# Reading a nanobody interface, mutation by mutation

The target is an outer membrane protein from Campylobacterota that contains a beta-barrel domain, and the binder is a 115-residue nanobody. No binder here has been made or tested, so all structures and binding effects are computed predictions.

Target sequence: MVKKLGMVLLCTALGSSVYARDISESQKFIGVEVSITEVQGNQPSDTSHDQSYGLRVGAQNEKWRTMFTLNYFDSGEHNVEKLFLSVDYFFLKSDMMDNYALQPYLGVNVGYMNFESTGGIDASGFLYGAQAGVVIDVTDEVGFDVGYRYSLSSADELDHTGDVVFGINYQY

Starting nanobody: QVQLVESGGALVQPGGSLRLSCAASGFTVRFFWMRWYRQAPGKEREWVAGMASRGGVTSYEDSVKGRFTISRDDARNTVYLQMNSLKPEDTAVYYCNVDYGEEYWGQGTQVTVSS

Residues are numbered sequentially along each chain, without an antibody numbering scheme. Mutations are always in the binder.

The starting design engages the target with all three binding loops. In CDR1, Phe31 and Phe32 lie along the target's Lys93 to Ala101 stretch, Trp33 rests on target Glu25, Asn61 and Glu62, and Arg30 and Arg35 form salt bridges with target Asp140 and Glu62, respectively. CDR2 runs from target Ser24, Glu25 and Gln27 across to target Asp137, which pairs with binder Arg54. In CDR3, Asp99 pairs with target Lys63, and binder Tyr100 hydrogen-bonds to target Asp95. This design is the current lead as we begin.

## Variant 1: position 32

If the binder takes on Phe32 to Arg, its engagement with the target will likely be impaired. The original ring lies against target Lys93, Ser94 and Asp95. Arginine could in principle pair with the aspartate, but this variant yields no reliable pose, so its contacts cannot be read.

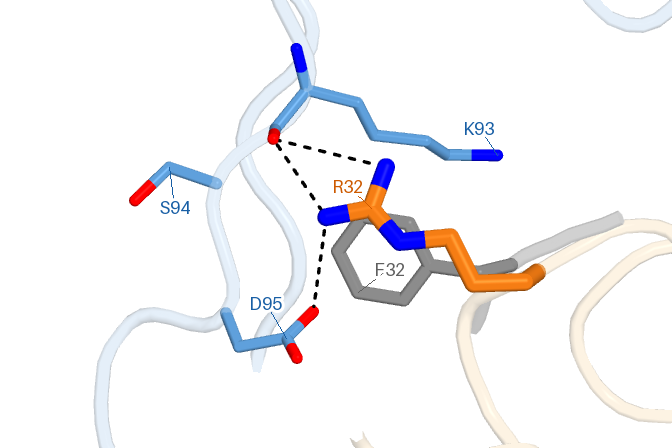
Phe32 to Arg beside target Lys93, Ser94 and Asp95, with the old side chain gray, the new one orange and target residues blue. The close-ups each come from a single predicted structure, whose polar contacts are dashed; the text goes by what most predictions agree on, which may be fewer bonds.

## Variant 2: position 31

Computationally, the binder carrying Phe31 to Asn binds comparably to the current lead. Phe31 covers target Asn99, Tyr100, Ala101, Asp137 and Val138, and its backbone hydrogen-bonds to target Lys93. The smaller asparagine keeps only Ala101, and binder Arg54 also loses its salt bridge. The contacts do not explain why these losses cost so little. The lead keeps Phe31.

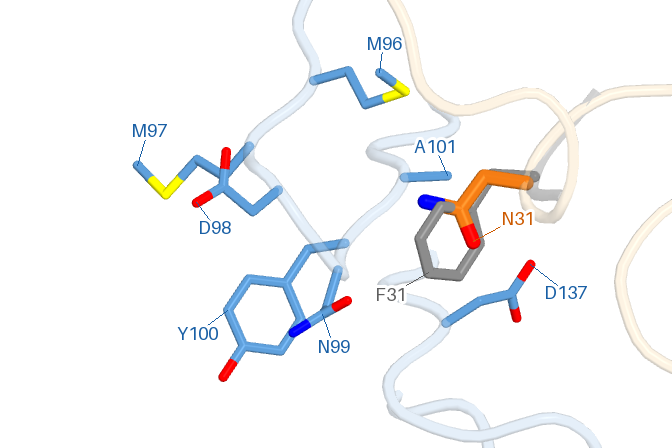
Phe31 to Asn near target Asn99, Tyr100, Ala101 and Asp137.

## Variant 3: positions 30, 54 and 55

This variant combines Arg30 to Asn, Arg54 to Leu and Gly55 to Arg, and its predicted binding is far weaker than the current lead's. The original arginines pair with target Asp140 and Asp137, while Gly55 only brushes target Gln27 and Gln171. No trustworthy pose emerges. Lost charge pairing and added bulk at 55 are both plausible causes.

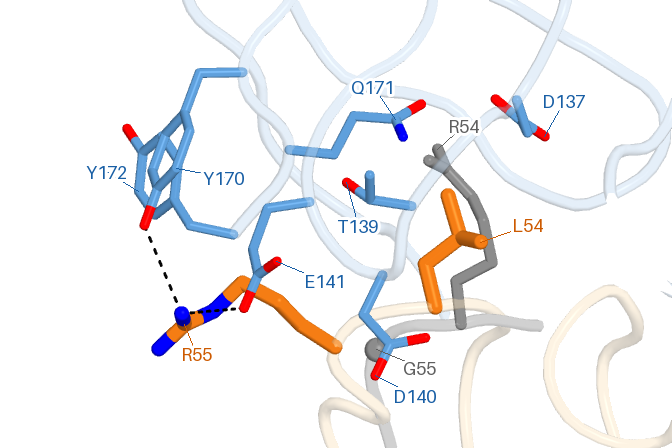
Arg54 to Leu and Gly55 to Arg near target Asp137, Asp140 and Gln171.

## Variant 4: position 50

With Gly50 to Leu, predicted binding improves. Gly50 has no consistent contact, the leucine merely grazes target Asp22, and binder Trp33 loses its packing on target Glu25. These contacts do not account for the gain, though leucine might help support the neighboring loops. This variant becomes the current lead.

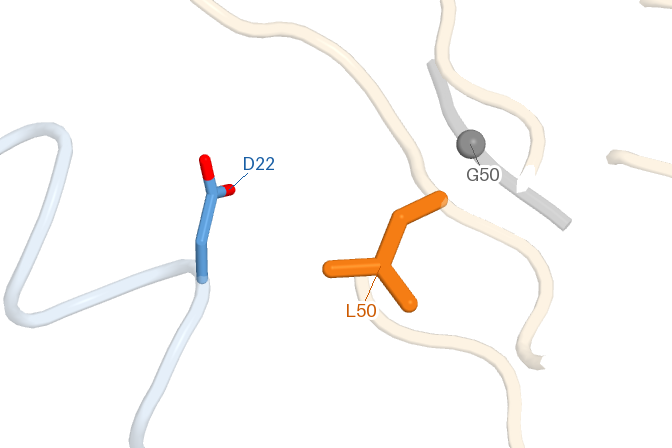
Gly50 to Leu near target Asp22.

## Variant 5: positions 28, 54 and 56

For Thr28 to Arg, Arg54 to Tyr and Gly56 to Tyr, the binding outlook is likely negative. Arg28 reaches target Asp98 and keeps the backbone hydrogen bond to target Asp95, but loses threonine's side-chain bond there. Tyr54 leaves the acidic Asp137 and Asp140 patch for target Gln27, while Tyr56 settles on target Glu141. The backbones of binder Ser53 and Gly55 lose their bonds to Gln27. The new packing apparently fails to repay the lost polar contacts.

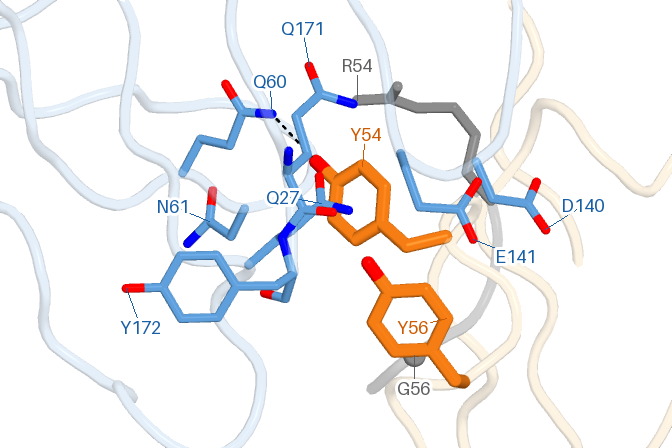
Arg54 to Tyr and Gly56 to Tyr near target Gln27, Asp140 and Glu141.

## Variant 6: positions 33, 52 and 57

The predicted change for Trp33 to Tyr, Ala52 to Asp and Val57 to Asn is a decrease in binding. Tryptophan spans target Gln27, Asn61 and Glu62, whereas tyrosine covers only Glu62. Asp52 loosens alanine's packing on Gln27 and brings negative charge toward an acidic surface. Asn57 trades packing on target Glu25 and Gln27 for a hydrogen bond to Gln27, but the binder's backbone bonds to that residue disappear. Any of these could contribute.

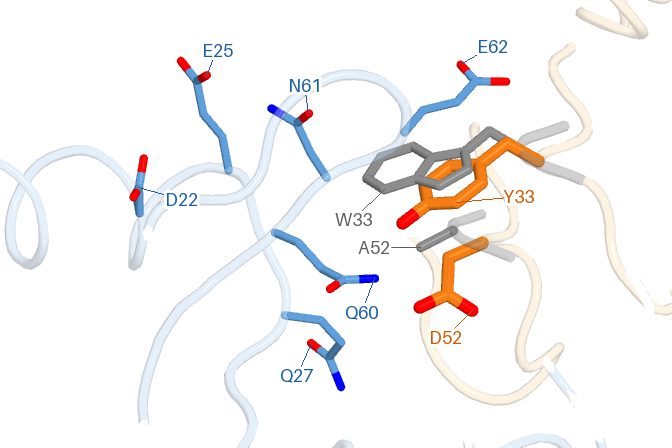
Trp33 to Tyr and Ala52 to Asp near target Gln27, Asn61 and Glu62.

## Variant 7: positions 54, 56 and 57

If the binder takes on Arg54 to Tyr, Gly56 to Tyr and Val57 to Ala, its engagement will likely be enhanced. The pose shifts. Tyr54 packs on target Asp137 and Asp140, replacing arginine's salt bridge to Asp137 with a hydrogen bond. Where glycine offered no steady contact, Tyr56 lies across target Glu25, Ser26 and Gln27 and hydrogen-bonds to the Glu25 backbone. Ala57 gives up valine's packing, and binder Phe31 moves off Asp137 and gains target Asp95 and Asp98.

The same tyrosines sit quite differently in variant 5. Shrinking residue 57 may make room for them, although keeping Thr28 could also matter. All three mutations pass into the current lead.

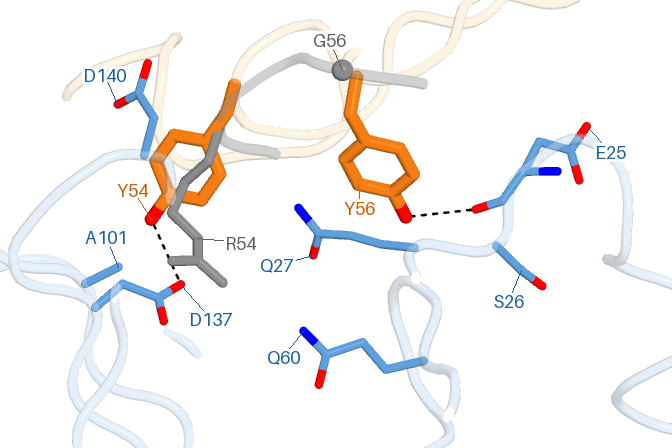
Arg54 to Tyr and Gly56 to Tyr beside target Glu25, Ser26, Gln27, Asp137 and Asp140.

## Variant 8: position 31

Computationally, the binder carrying Phe31 to Asn binds far less favorably than the current lead. The ring now rests on target Asp95 and Asp98 through Ala101, and without it no dependable pose is found. Since variant 2 tolerates this mutation, the shifted pose seems to rely more heavily on Phe31.

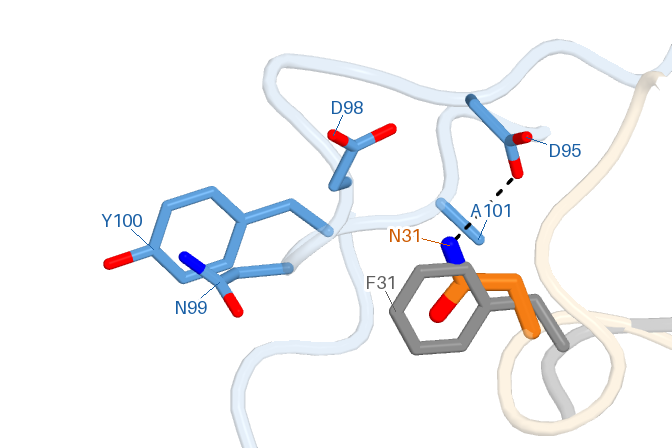
Phe31 to Asn beside target Asp95, Asp98, Asn99, Tyr100 and Ala101.

## Variant 9: position 53

The Ser53 to Ile variant is predicted to bind far more weakly than the current lead. Serine just brushes target Lys93, and isoleucine makes only glancing contact with target Gln27, Lys93 and Asp137. The contacts explain little, but a branched hydrophobic side chain may fit poorly among these polar groups.

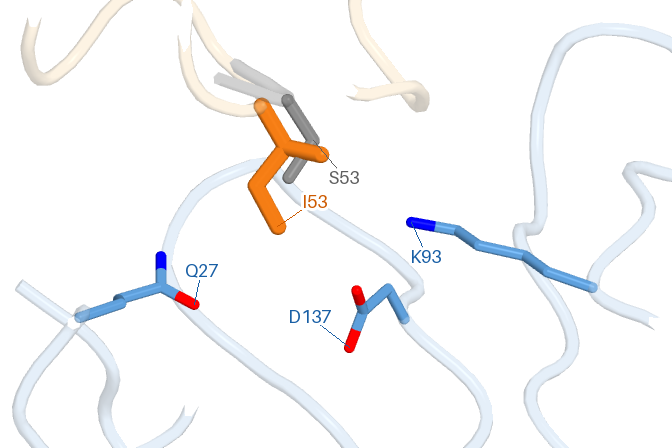
Ser53 to Ile among target Gln27, Lys93 and Asp137.

## Variant 10: position 56

With Tyr56 to Gly, predicted binding weakens. The packing across target Glu25, Ser26 and Gln27 vanishes, along with the hydrogen bond to the Glu25 backbone. This reversal isolates one mutation from variant 7 and shows that Tyr56 contributes in the modelled pose.

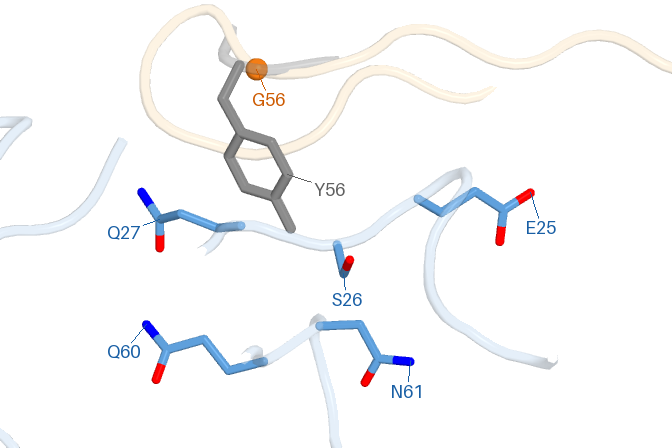
Tyr56 to Gly beside target Glu25, Ser26 and Gln27.

## Variant 11: positions 27, 53 and 100

For Phe27 to Tyr, Ser53 to Leu and Tyr100 to Phe, the binding outlook is likely strongly negative. In the lead, Phe27 grazes target Asp95 and binder Tyr100 hydrogen-bonds to it, which a phenylalanine side chain cannot do. The variant has no credible pose. Bulk at 53 is a suspect, given variant 9, but the mutations cannot be separated.

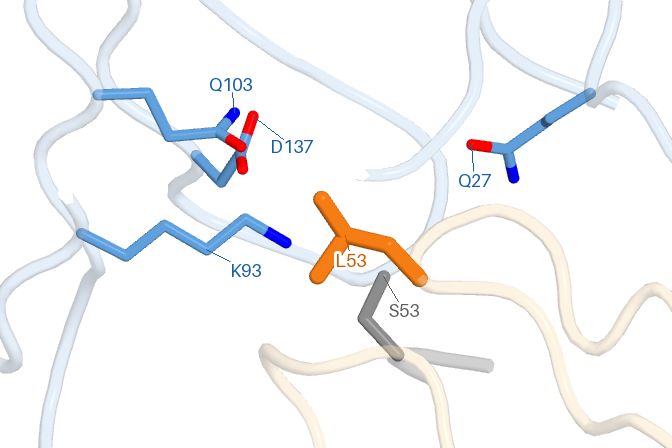
Ser53 to Leu near target Gln27, Lys93 and Asp137.

## Variant 12: position 100

For binder Tyr100 to His, the prediction is essentially no change in binding. Like tyrosine, histidine packs on target Ser94 and hydrogen-bonds to target Asp95, suggesting that either polar ring can do this job. The current lead keeps tyrosine.

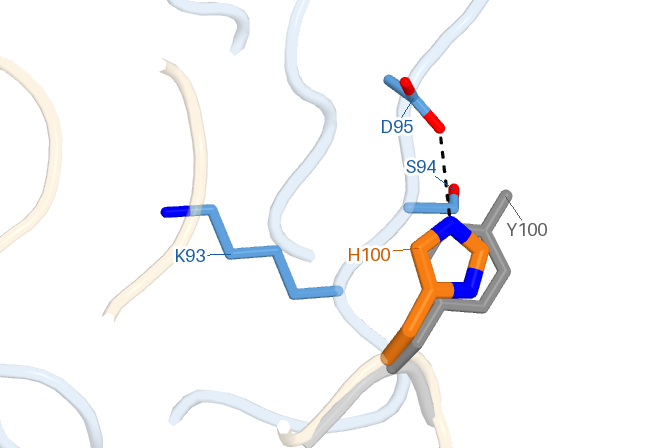
Binder Tyr100 to His beside target Lys93, Ser94 and Asp95.

## Variant 13: position 32

If the current lead takes on Phe32 to Arg, its engagement will likely be severely impaired. Arginine still packs on target Lys93 and forms a salt bridge with target Asp95, but loses the ring's packing on Ser94 and Asp95. Hydrogen bonds also break between binder Thr28 and target Asp98, the Phe31 backbone and Lys93, and binder Tyr100 and Asp95. Together with variant 1, this suggests that the ring seats its neighbors in a way a charge pair cannot.

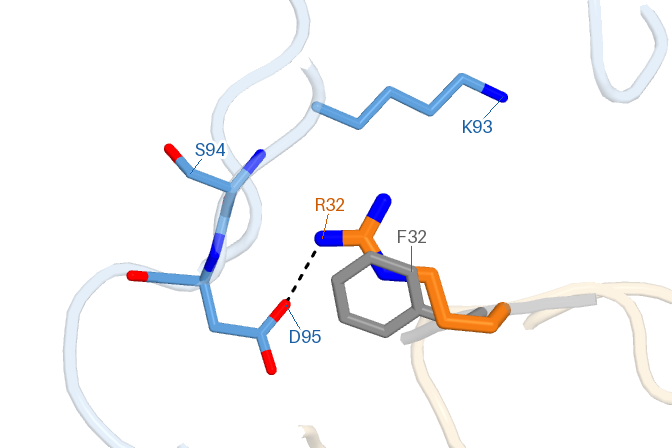
Phe32 to Arg against target Lys93, Ser94 and Asp95.

## Variant 14: positions 30, 54 and 56

Computationally, the binder carrying Arg30 to Asn, Tyr54 to Arg and Tyr56 to Phe compares unfavorably with the current lead. Asn30 replaces a salt bridge to target Asp140 with a hydrogen bond. Arg54 pairs with Asp140 but leaves target Asp137. Phe56 retains packing on target Ser26 and Gln27 yet, lacking a hydroxyl, loses the bond to target Glu25. Each could contribute to the decline.

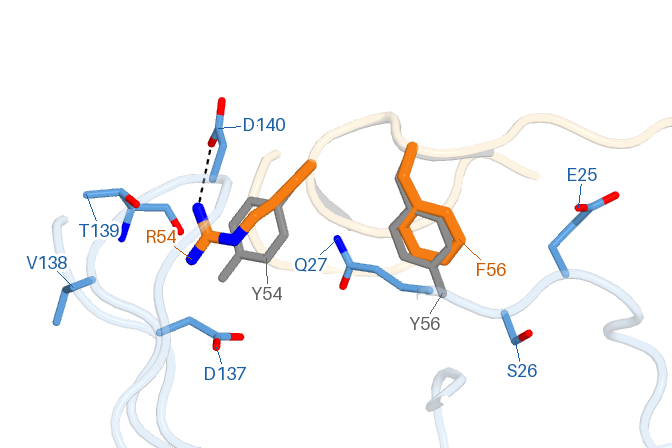
Tyr54 to Arg and Tyr56 to Phe near target Glu25, Gln27, Asp137 and Asp140.

## Variant 15: positions 35, 100 and 101

This variant combines Arg35 to Tyr, Tyr100 to Ser and Gly101 to Tyr, and its predicted binding is far weaker than the current lead's. Tyr35 trades the salt bridge to target Glu62 for contact with target Asp22. Ser100 leaves target Ser94 and Asp95, bonding through its backbone to target Lys63, which loses its pairing with binder Asp99. Tyr101 packs broadly on Lys63 and target Phe90 through Lys93, but glycine's backbone bond to Lys93 is gone. The extra packing seemingly cannot replace these polar anchors.

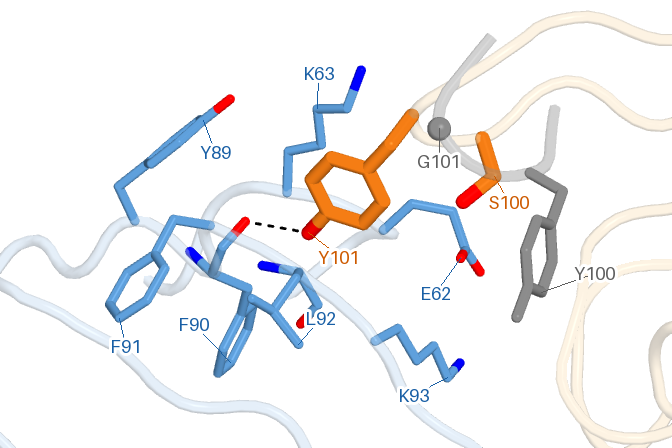
Gly101 to Tyr and Tyr100 to Ser near target Lys63, Phe90 and Lys93, with the old binder laid onto the new pose.

## Variant 16: positions 50, 99 and 101

With Leu50 to Ala, Asp99 to Val and Gly101 to Asn, predicted binding weakens. Leu50 packs on target Glu25 in the current lead, whereas alanine contacts target Asp22 and Ile23. Val99 removes a like-charge encounter with target Glu62, but also the salt bridge to target Lys63. Asn101 loses the backbone bond to target Lys93, and binder Trp33 and Tyr56 lose packing and a hydrogen bond, respectively, at Glu25. No single cause can be assigned.

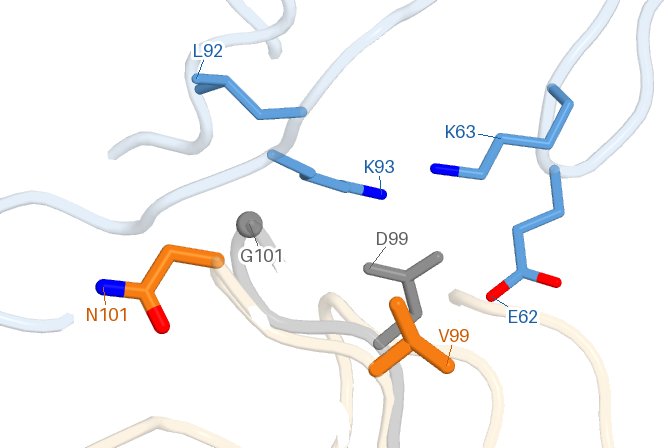
Asp99 to Val and Gly101 to Asn near target Glu62, Lys63 and Lys93.

## What this target wants from a binder

The best design is variant 7, carrying Gly50 to Leu, Arg54 to Tyr, Gly56 to Tyr and Val57 to Ala. It is predicted to bind far better than the starting design, with moderate confidence in the modelled interface.

Final nanobody: QVQLVESGGALVQPGGSLRLSCAASGFTVRFFWMRWYRQAPGKEREWVALMASYGYATSYEDSVKGRFTISRDDARNTVYLQMNSLKPEDTAVYYCNVDYGEEYWGQGTQVTVSS

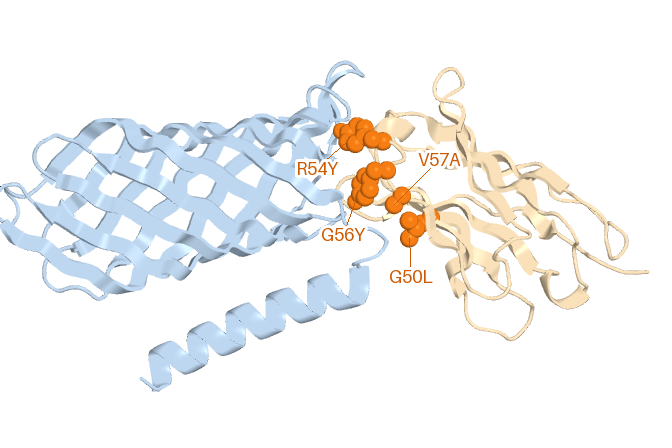
The final complex, with the target pale blue, the binder pale orange and side chains that differ from the start as orange spheres.

The predictions favor aromatic rings laid over this largely polar surface. Single mutations support Phe32 on target Lys93 through Asp95, Phe31 on the adjoining stretch in the final pose, and Tyr56 across target Glu25 through Gln27. They also favor leucine over glycine at binder position 50 and serine over isoleucine at 53, and accept tyrosine or histidine at 100.

Combined mutations give less certain support to Tyr54 at target Asp137, a small residue at 57, a broad ring at 33 and Gly101 against the target's Lys93 backbone. They are also consistent with keeping the charge pairs of binder Arg30, Arg35 and Asp99 with target Asp140, Glu62 and Lys63, respectively.

The predictions argue against arginine at 32, hydrophobic bulk at 53, and new contacts bought at the expense of the existing hydrogen bonds around target Lys93 and Asp95.